Substitutions in a minibinder against ribosomal protein L11 methyltransferase

The target was ribosomal protein L11 methyltransferase from Alphaproteobacteria, possibly represented here by a single domain.

Target sequence: MILAEAQDIQISEHPIDAMEKLAAAYEWPSERGTEDDMNICVSGKYCDLHMAISWRSDLGGLHLACVLDTKVPTAKRNDVCDLIAQINEQLWLGHFDIWSGDGAVLFRNTLMVSGEGLSETQCEGLLNHAVTTCEQFFPAFQYLIWAGHDAQRALEVCMFETKGDA

Starting sequence of the 81-residue minibinder: SAETLREFQALFEIMYENLIAIYAEFLTEDDIAEFHPKYEAGKEYLSGLNLSYGELAFEGIRVFSKLQKQIRERIAEKAAQ

This is the structural model for those sequences.
């Protein structure tokens, strides 16, 4: 019963407050939206990464979306979707999507927050994984869009250089 | 090698044309005239590197990503006016 007797454990800090403190501590530019959302900008290897973070208290979920600096032409949409499916097959955490409205490519992940609350390590992990994953696969999207490679060729180039760097 | 660099110079032209085409509806002729020298500077920078094909490919993505950022910033500035 000792584990079950942690009665009325409240999330001691609002998840967006915790994320805001983290961004300030690491001197990452950020802007609070409503009580339940904010944006963080992290300088990436290829471009700035703009991450939107949202809290849904009814779900206990802290959602991250990172929009890639991409604009997918209509003619390339099917090829990009094929690339996304191949990349997502390799991902343990999070996934890429294409935004139906404007053709933006984004990475999304969600952290489920329990009664123990949100740790600084969990916040850092959510952000760092998004940055790392976006930087790993950004070239594949750009090769497909800018250079005309098909999805398999674009991914092969990205995977080849990743192994060389590892 | 000279052959590797030539292949990349042809690719750079294609990449630049596609980059501009993606944003063309938001750019004036004056905007495009401003970006073209930045593209040429990036091309010269890449041509001066002694890199393998794979390394040059990744450095090219970095150069063109900086140019795309500048284009997006110009478009955002115009929308804010």
């Amino acid at each position: 019963m000792i584990l079950a007797e942690a009665q009325d454990i409240q999330i001691s800090e609002h998840p967006i407050d915790a994320m805001e403190k983290l961004a300030a501590a690491y001197e990452w530019p950020s802007e609070r939206g409503t009580e339940d959302d904010m944006n963080i900008c992290v300088s990436g290897k290829y471009c700035d990464l703009h991450m939107a973070i949202s809290w849904r208290s009814d779900l206990g979920g802290l959602h991250l979306a990172c929009v890639l600096d991409t604009k997918v032409p209509t003619a390339k949409r099917n090829d990009v979707c094929d690339l996304i499916a191949q990349i997502n097959e390799q991902l343990w955490l999070g996934h890429f999507d294409i935004w139906s409205g404007d053709g933006a490519v984004l990475f999304r992940n969600t952290l489920m927050v329990s009664g123990e609350g949100l740790s600084e390590t969990q916040c850092e992990g959510l952000l760092n994984h998004a940055v790392t994953t976006c930087e790993q696969f950004f070239p594949a999207f750009q090769y497909l869009i800018w250079a005309g490679h098909d999805a398999q060729r674009a991914l092969e180039v990205c995977m080849f250089e990743t192994k060389g760097d590892a | 090698s000279a052959e590797t660099l030539r292949e990349f110079q042809a690719l750079f032209e294609i990449m630049y044309e596609n980059l501009i085409a993606i944003y063309a509806e938001f750019l004036t002729e004056d905007d495009i005239a401003e970006f073209h020298p930045k593209y040429e500077a990036g091309k010269e920078y890449l041509s001066g590197l002694n890199l393998s094909y794979g390394e040059l490919a990744f450095e090219g993505i970095r150069v063109f990503s900086k140019l795309q950022k500048q284009i997006r910033e110009r478009i955002a500035e115009k929308a804010a006016q």

All structures and changes in binding described here were computed, and none was measured.

1. For the M15W variant, the interface was predicted to bind worse than that of the starting design, which remained the running best. In the binder's first helix, M15 had rested against target W146 and A147. With tryptophan there, the binder could not be placed reliably on the target. The rigid indole may have been too bulky for the site, but there were no dependable new contacts to confirm this.

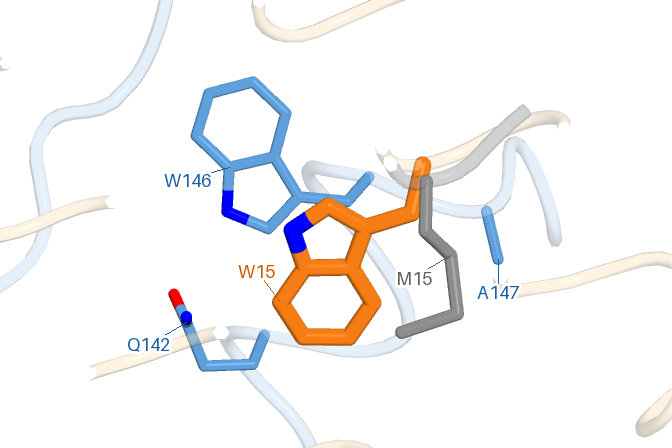
The M15W substitution beside target Q142, W146 and A147, with the old side chain in gray, the new one in orange and target residues in blue. Here and below, any dashes link polar atoms that lie close in one sampled model; the discussion ignores those that don't recur across predictions.

2. Against the target, the I61M/R62F variant was predicted to perform worse than the running best. In the binder's third helix, I61 had sat among target Y46, F138, P139, Y143 and W146, while R62 had leaned on target K45 despite their like charges. The variant had no trustworthy binding geometry, so the effect of altering the hydrophobic packing could not be separated from that of removing the charge.

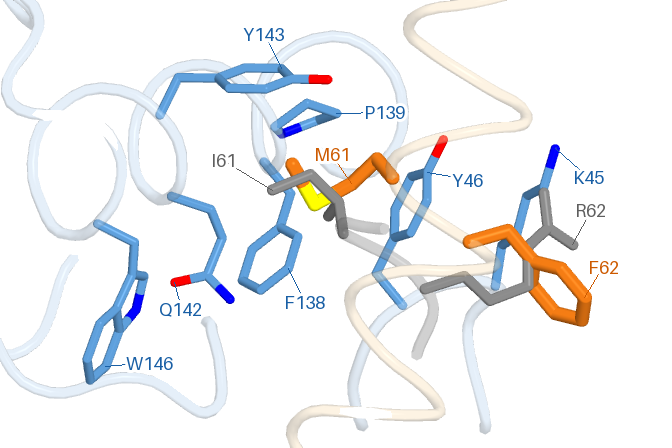
The I61M/R62F substitutions with target K45, Y46, F138, P139, Y143 and W146.

3. The G54Q/A57I form performed far better than the running best in the predictions. In the third helix, binder G54 had made no lasting contact, whereas glutamine reached the backbone of target V157 and hydrogen-bonded to it. Binder A57 had touched target Y143 and bonded to it through its own backbone; isoleucine lacked that bond but lay against both Y143 and V157. Binder I61 lost contact with target W146. The larger side chains plausibly anchored this part of the helix at V157, although neither could be credited alone. Both substitutions were carried forward.

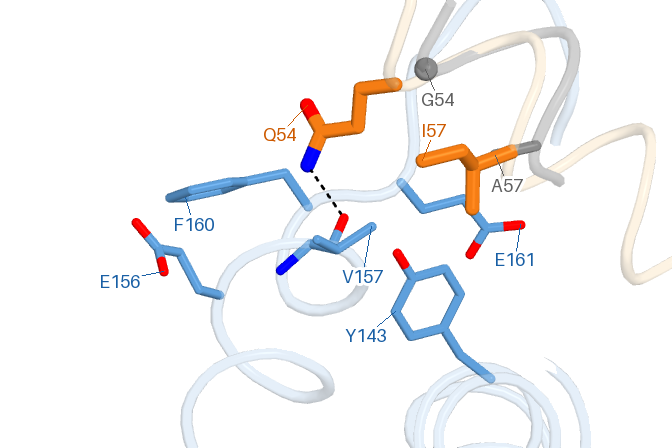
The G54Q/A57I substitutions with target Y143, E156, V157, F160 and E161.

4. The F58Y/E59R variant was set against the running best, and its computed binding was far inferior. Binder F58 had contacted target C158, whereas tyrosine lay against target E161 and hydrogen-bonded to it. Binder position 59 made no persistent contact with either side chain, and binder R62 came close to the like charge of target K45. Trading a nonpolar contact for a polar one may have been costly, but the charge reversal could also have contributed.

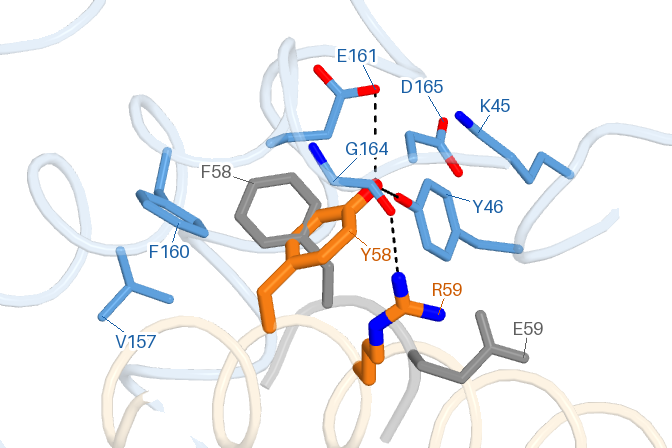
The F58Y/E59R substitutions with target K45, Y46, V157, F160 and E161.

5. For L19Y/E59D, the prediction was much worse binding. Tyrosine in the first helix met target W146, as leucine had, and binder position 59 still had no stable partner. The binder as a whole shifted, however. Its I22 and Y23 left target K71, and its Q54 lost the bond to target V157. Instead, binder M15 met target Y143, binder I22 met target W146, and binder S65 bonded to target Q142. The larger ring may have forced this displacement, though it was not tested alone.

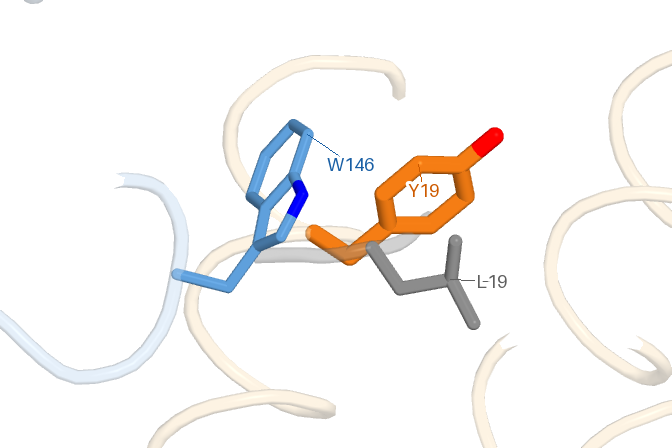
The L19Y substitution beside target W146.

6. For the Q54F variant, the modelled interface bound far worse than that of the running best. Phenylalanine lay against target V157 and F160, but its side chain could not reproduce the glutamine's hydrogen bond to the V157 backbone. Binder F58 also moved from target C158 to V157. This single substitution suggested that a polar group able to reach the target backbone was worth more here than added hydrophobic surface.

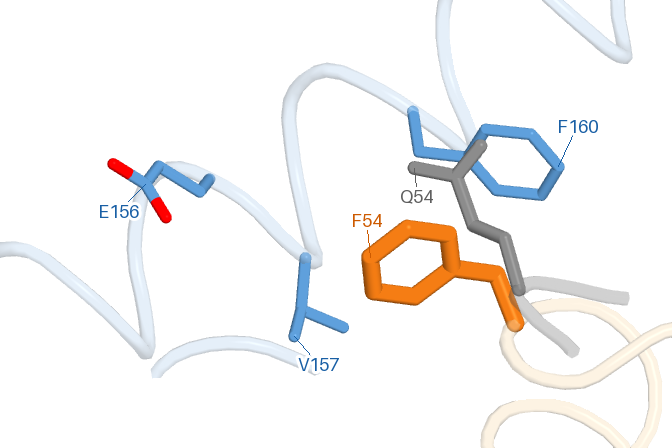
The Q54F substitution with target E156, V157 and F160.

7. Against the target, the K69L variant was predicted to perform worse than the running best. Binder K69, in the third helix, had formed a salt bridge with target D48, and the shorter, uncharged leucine found no regular partner. Binder Q68 also lost a hydrogen bond to target T70, and binder R72 no longer packed against target D69. The charge pair probably helped to hold this stretch of helix against the target.

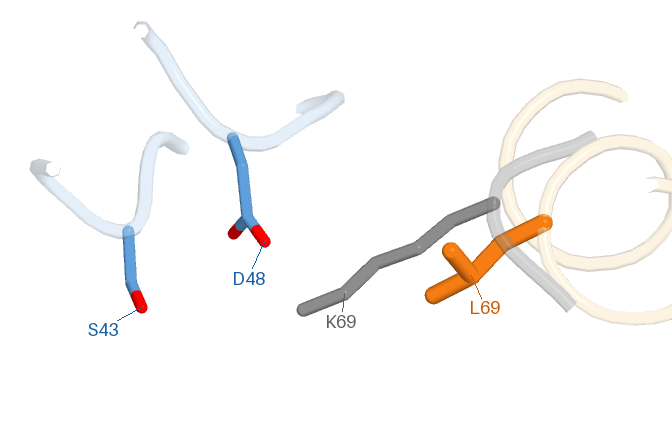
The K69L substitution with target S43 and D48.

8. The N18W/I61V form was computed to perform far worse than the running best. Binder N18 had both touched target W146 and hydrogen-bonded to its backbone, while binder I61 had contacted target Y46 and P139. No reliable arrangement of the complex emerged for the variant. Tryptophan replaced a small amide with a large ring, and valine shortened a packing side chain, so either or both could have been responsible.

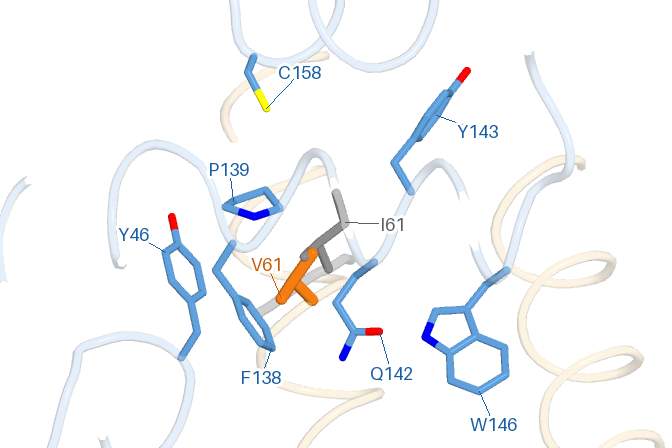
The I61V substitution among target Y46, F138, P139, Q142, Y143 and W146.

9. When the Q54T/I57M variant was compared with the running best, its predicted binding was far inferior. Threonine only grazed target V157 and did not bond to its backbone. Methionine kept the contact with target Y143 but lacked isoleucine's contact with V157. New packing of binder F58 against target V157, and of binder I61 against target W146, evidently did not compensate. Threonine, though polar, was probably too short to replace glutamine, but its share of the loss was not isolated.

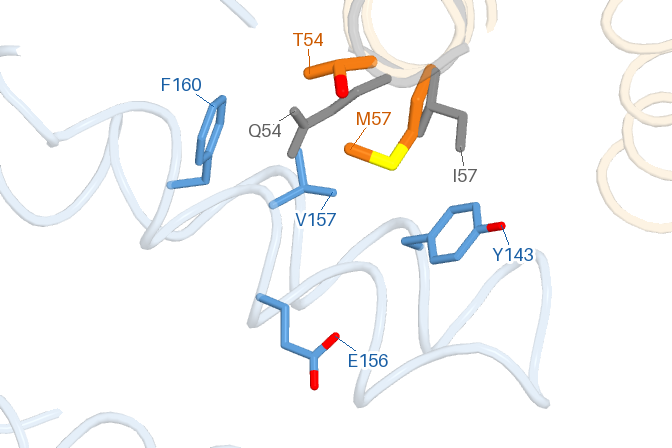
The Q54T/I57M substitutions with target Y143, E156, V157 and F160.

10. For M15L/F64G, much weaker binding was expected. Leucine preserved methionine's contacts with target W146 and A147, whereas glycine left almost nothing of the packing between binder F64 and W146. Binder S65 also parted from target Y46, and binder Q68 lost its bond to target T70. Glycine seemed the likelier cause, since it removed an aromatic ring and tends to destabilize helices, but the paired change left this unproven.

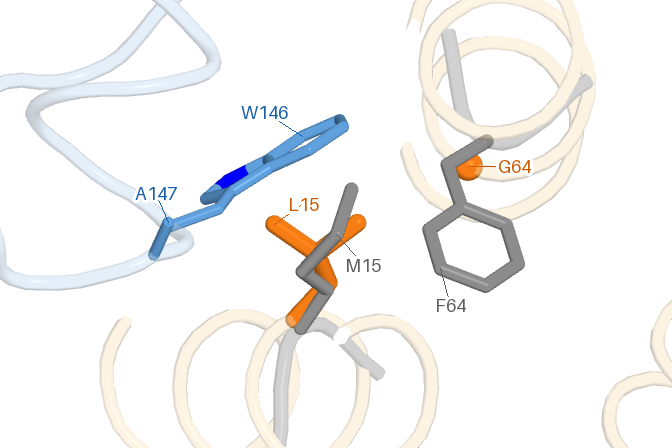
The M15L/F64G substitutions with target W146 and A147.

11. For the F58L variant, the interface was predicted to bind better than that of the running best. Leucine retained phenylalanine's contact with target C158 and also reached target P139, although binder Q68 lost its hydrogen bond to target T70. A smaller, branched aliphatic side chain may have fitted between the proline and the cysteine more comfortably than a flat ring. F58L was carried forward with G54Q/A57I as the new running best.

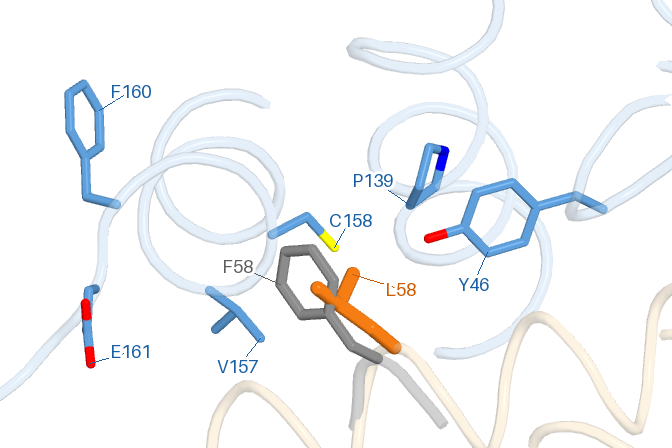
The F58L substitution with target Y46, P139, V157 and C158.

12. Against the target, the I22L variant performed worse than the running best in the predictions. Both isomers contacted target K71 and P73 from the first helix, so the local contacts did not explain the result. Farther away, binder L58 gained contact with target V157, and the salt bridge between binder K69 and target D48 disappeared. That loss may have mattered, as it appeared to in step 7.

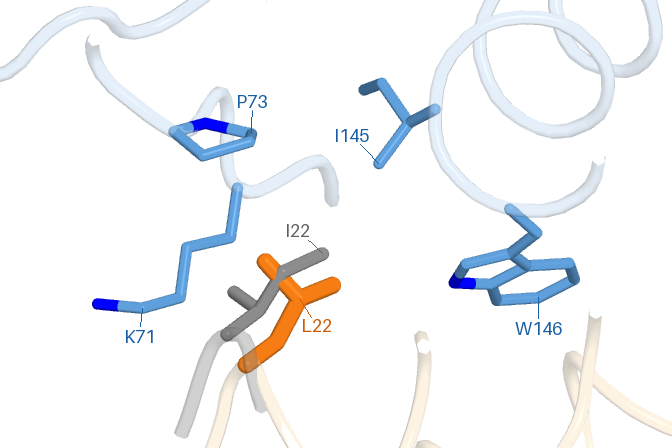
The I22L substitution with target K71, P73, I145 and W146.

13. The S65D form was predicted to perform far worse than the running best. Serine in the third helix had rested on target Y46, whereas aspartate touched target F138 and hydrogen-bonded to target Q142. Binder I22 and Y23 left target K71, and binder I61 left target Y143. Meanwhile, binder I22 met target W146, and binder L11 met target Y143 and A147. Accommodating a larger, charged group beside aromatic residues apparently disturbed the interface more than the new bond could repay.

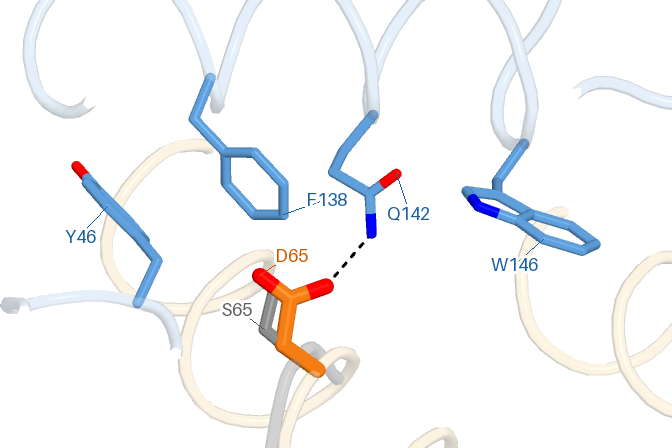
The S65D substitution with target Y46, F138, Q142 and W146.

14. The F26E variant was set against the running best, and their computed binding was about the same. Binder F26, in the first helix, had no sustained contact with the target, while glutamate formed a salt bridge with target K71. Charge pairs exposed to water often yield little net energy, which may explain the lack of benefit. The substitution was not retained.

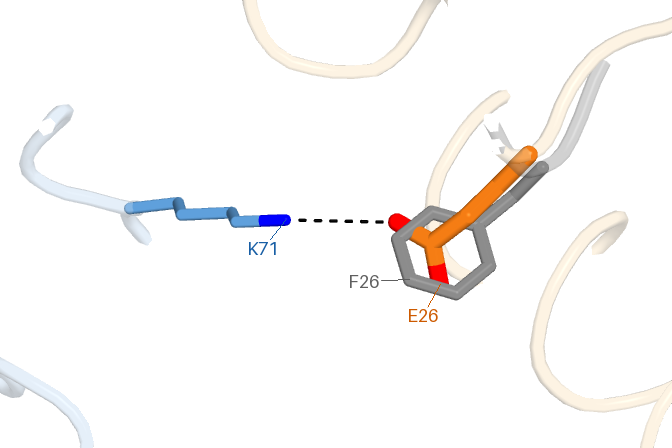
The F26E substitution beside target K71.

15. For I32F, the prediction was essentially no change in binding. This position lay in the binder's second helix, and neither isoleucine nor phenylalanine engaged the target consistently. The result was in keeping with a site outside the interface, and the running best kept its isoleucine.

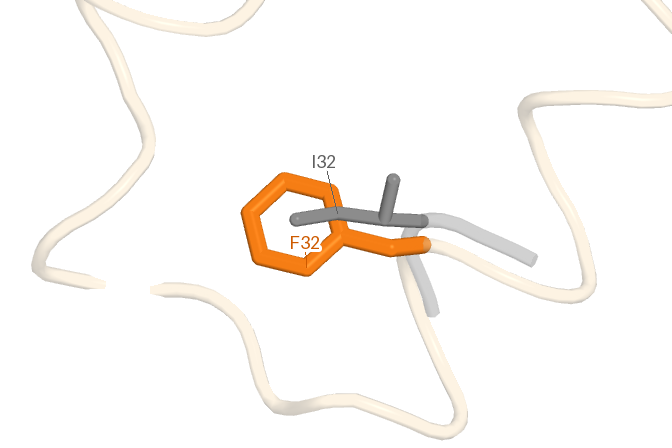
The I32F substitution, with no target residue near enough to be drawn.

16. For the I61L variant, the modelled interface bound far worse than that of the running best. Leucine kept isoleucine's contacts with target P139, Q142 and Y143 but lost target Y46. Binder N18 stopped packing against target W146, binder I22 moved from target K71 to W146, and binder Q68 lost its bond to the backbone of target D69. In exchange, binder L11 touched target A147 and binder S65 bonded to target Q142. Because the isomers differ only in branching, this site appeared to select for shape as well as hydrophobicity.

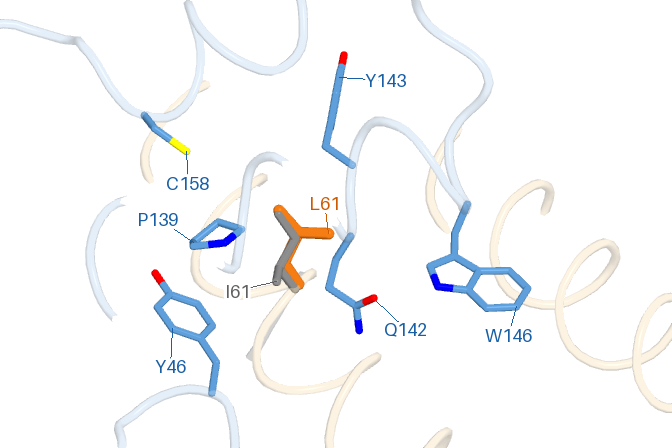
The I61L substitution among target Y46, P139, Q142, Y143 and W146.

17. Against the target, the L58P/K69Y variant was predicted to perform far worse than the running best. Proline gave up leucine's contacts with target P139 and C158 and merely brushed target K45 and Y46. Tyrosine lost the salt bridge to target D48 and scarcely reached target D69. In the first helix, binder I22 and Y23 left target K71, and binder N18 lost its packing against target W146. Binder I22 met W146 instead, and binder L11 met target Y143 and A147. A proline-distorted helix and the missing charge pair could both have contributed.

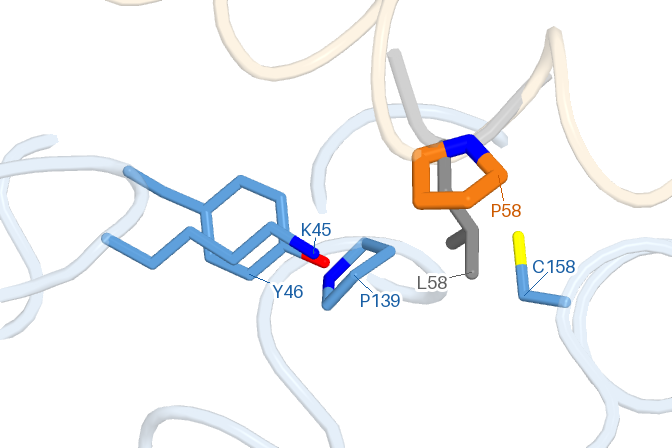
The L58P substitution with target K45, Y46, P139 and C158.

18. The R72N form performed on a par with the running best in the predictions. Binder R72, late in the third helix, had lain against target D69 and formed a salt bridge with it, whereas asparagine made only glancing contact. This charge pair therefore seemed dispensable, perhaps because it was exposed at the edge of the interface. The substitution was not retained.

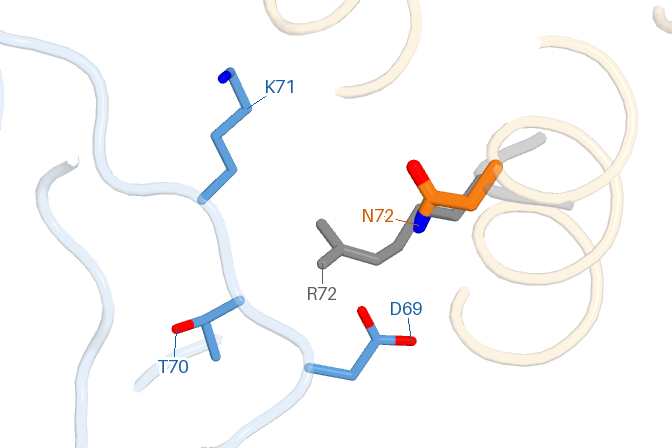
The R72N substitution with target D69, T70 and K71.

The best design overall was the G54Q/A57I/F58L variant from step 11. It was predicted to bind far better than the starting design, and its interface was modelled with confidence.

Final sequence: SAETLREFQALFEIMYENLIAIYAEFLTEDDIAEFHPKYEAGKEYLSGLNLSYQELILEGIRVFSKLQKQIRERIAEKAAQ

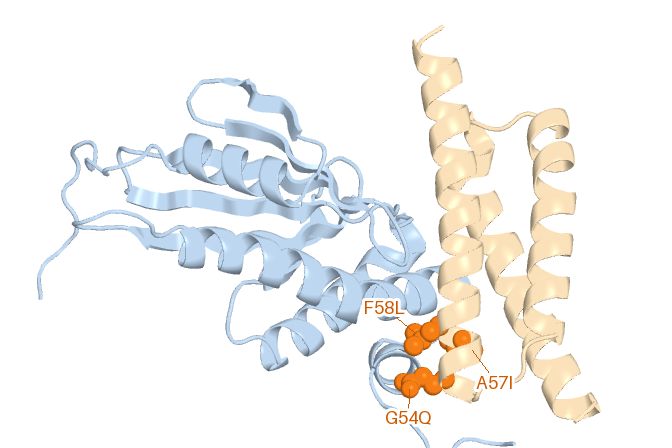
The whole final complex, with the target in pale blue, the binder in pale orange and the side chains of G54Q/A57I/F58L as orange spheres.

Taken together, the predictions favored a binder whose third helix laid closely fitting aliphatic side chains on the target's nonpolar surface. These were I57 against target Y143 and V157, L58 against target P139 and C158, and the β-branched I61 among target Y46, P139, Q142 and Y143. They also favored polar anchors on either side: a glutamine at binder position 54, long enough to bond to the backbone of target V157, and a lysine at position 69 to pair with target D48. Between these, a small, neutral S65 suited target Y46. The best design also surrounded target W146 with binder M15, N18, L19, F64 and Q68, and held binder I22 and Y23 against target K71.

The predictions disfavored an aromatic ring at binder position 15 or 54, aspartate at 65, and even the exchange of isoleucine for leucine at 22 or 61. Large rings at 18 or 19, and proline or glycine replacing packing residues in the third helix, were disfavored too, though only on the evidence of paired substitutions. Binder positions 26, 32 and 72 tolerated the changes tried. A new hydrogen bond or salt bridge did not by itself ensure better predicted binding, and every variant in which binder I22 moved from target K71 to W146 fared far worse.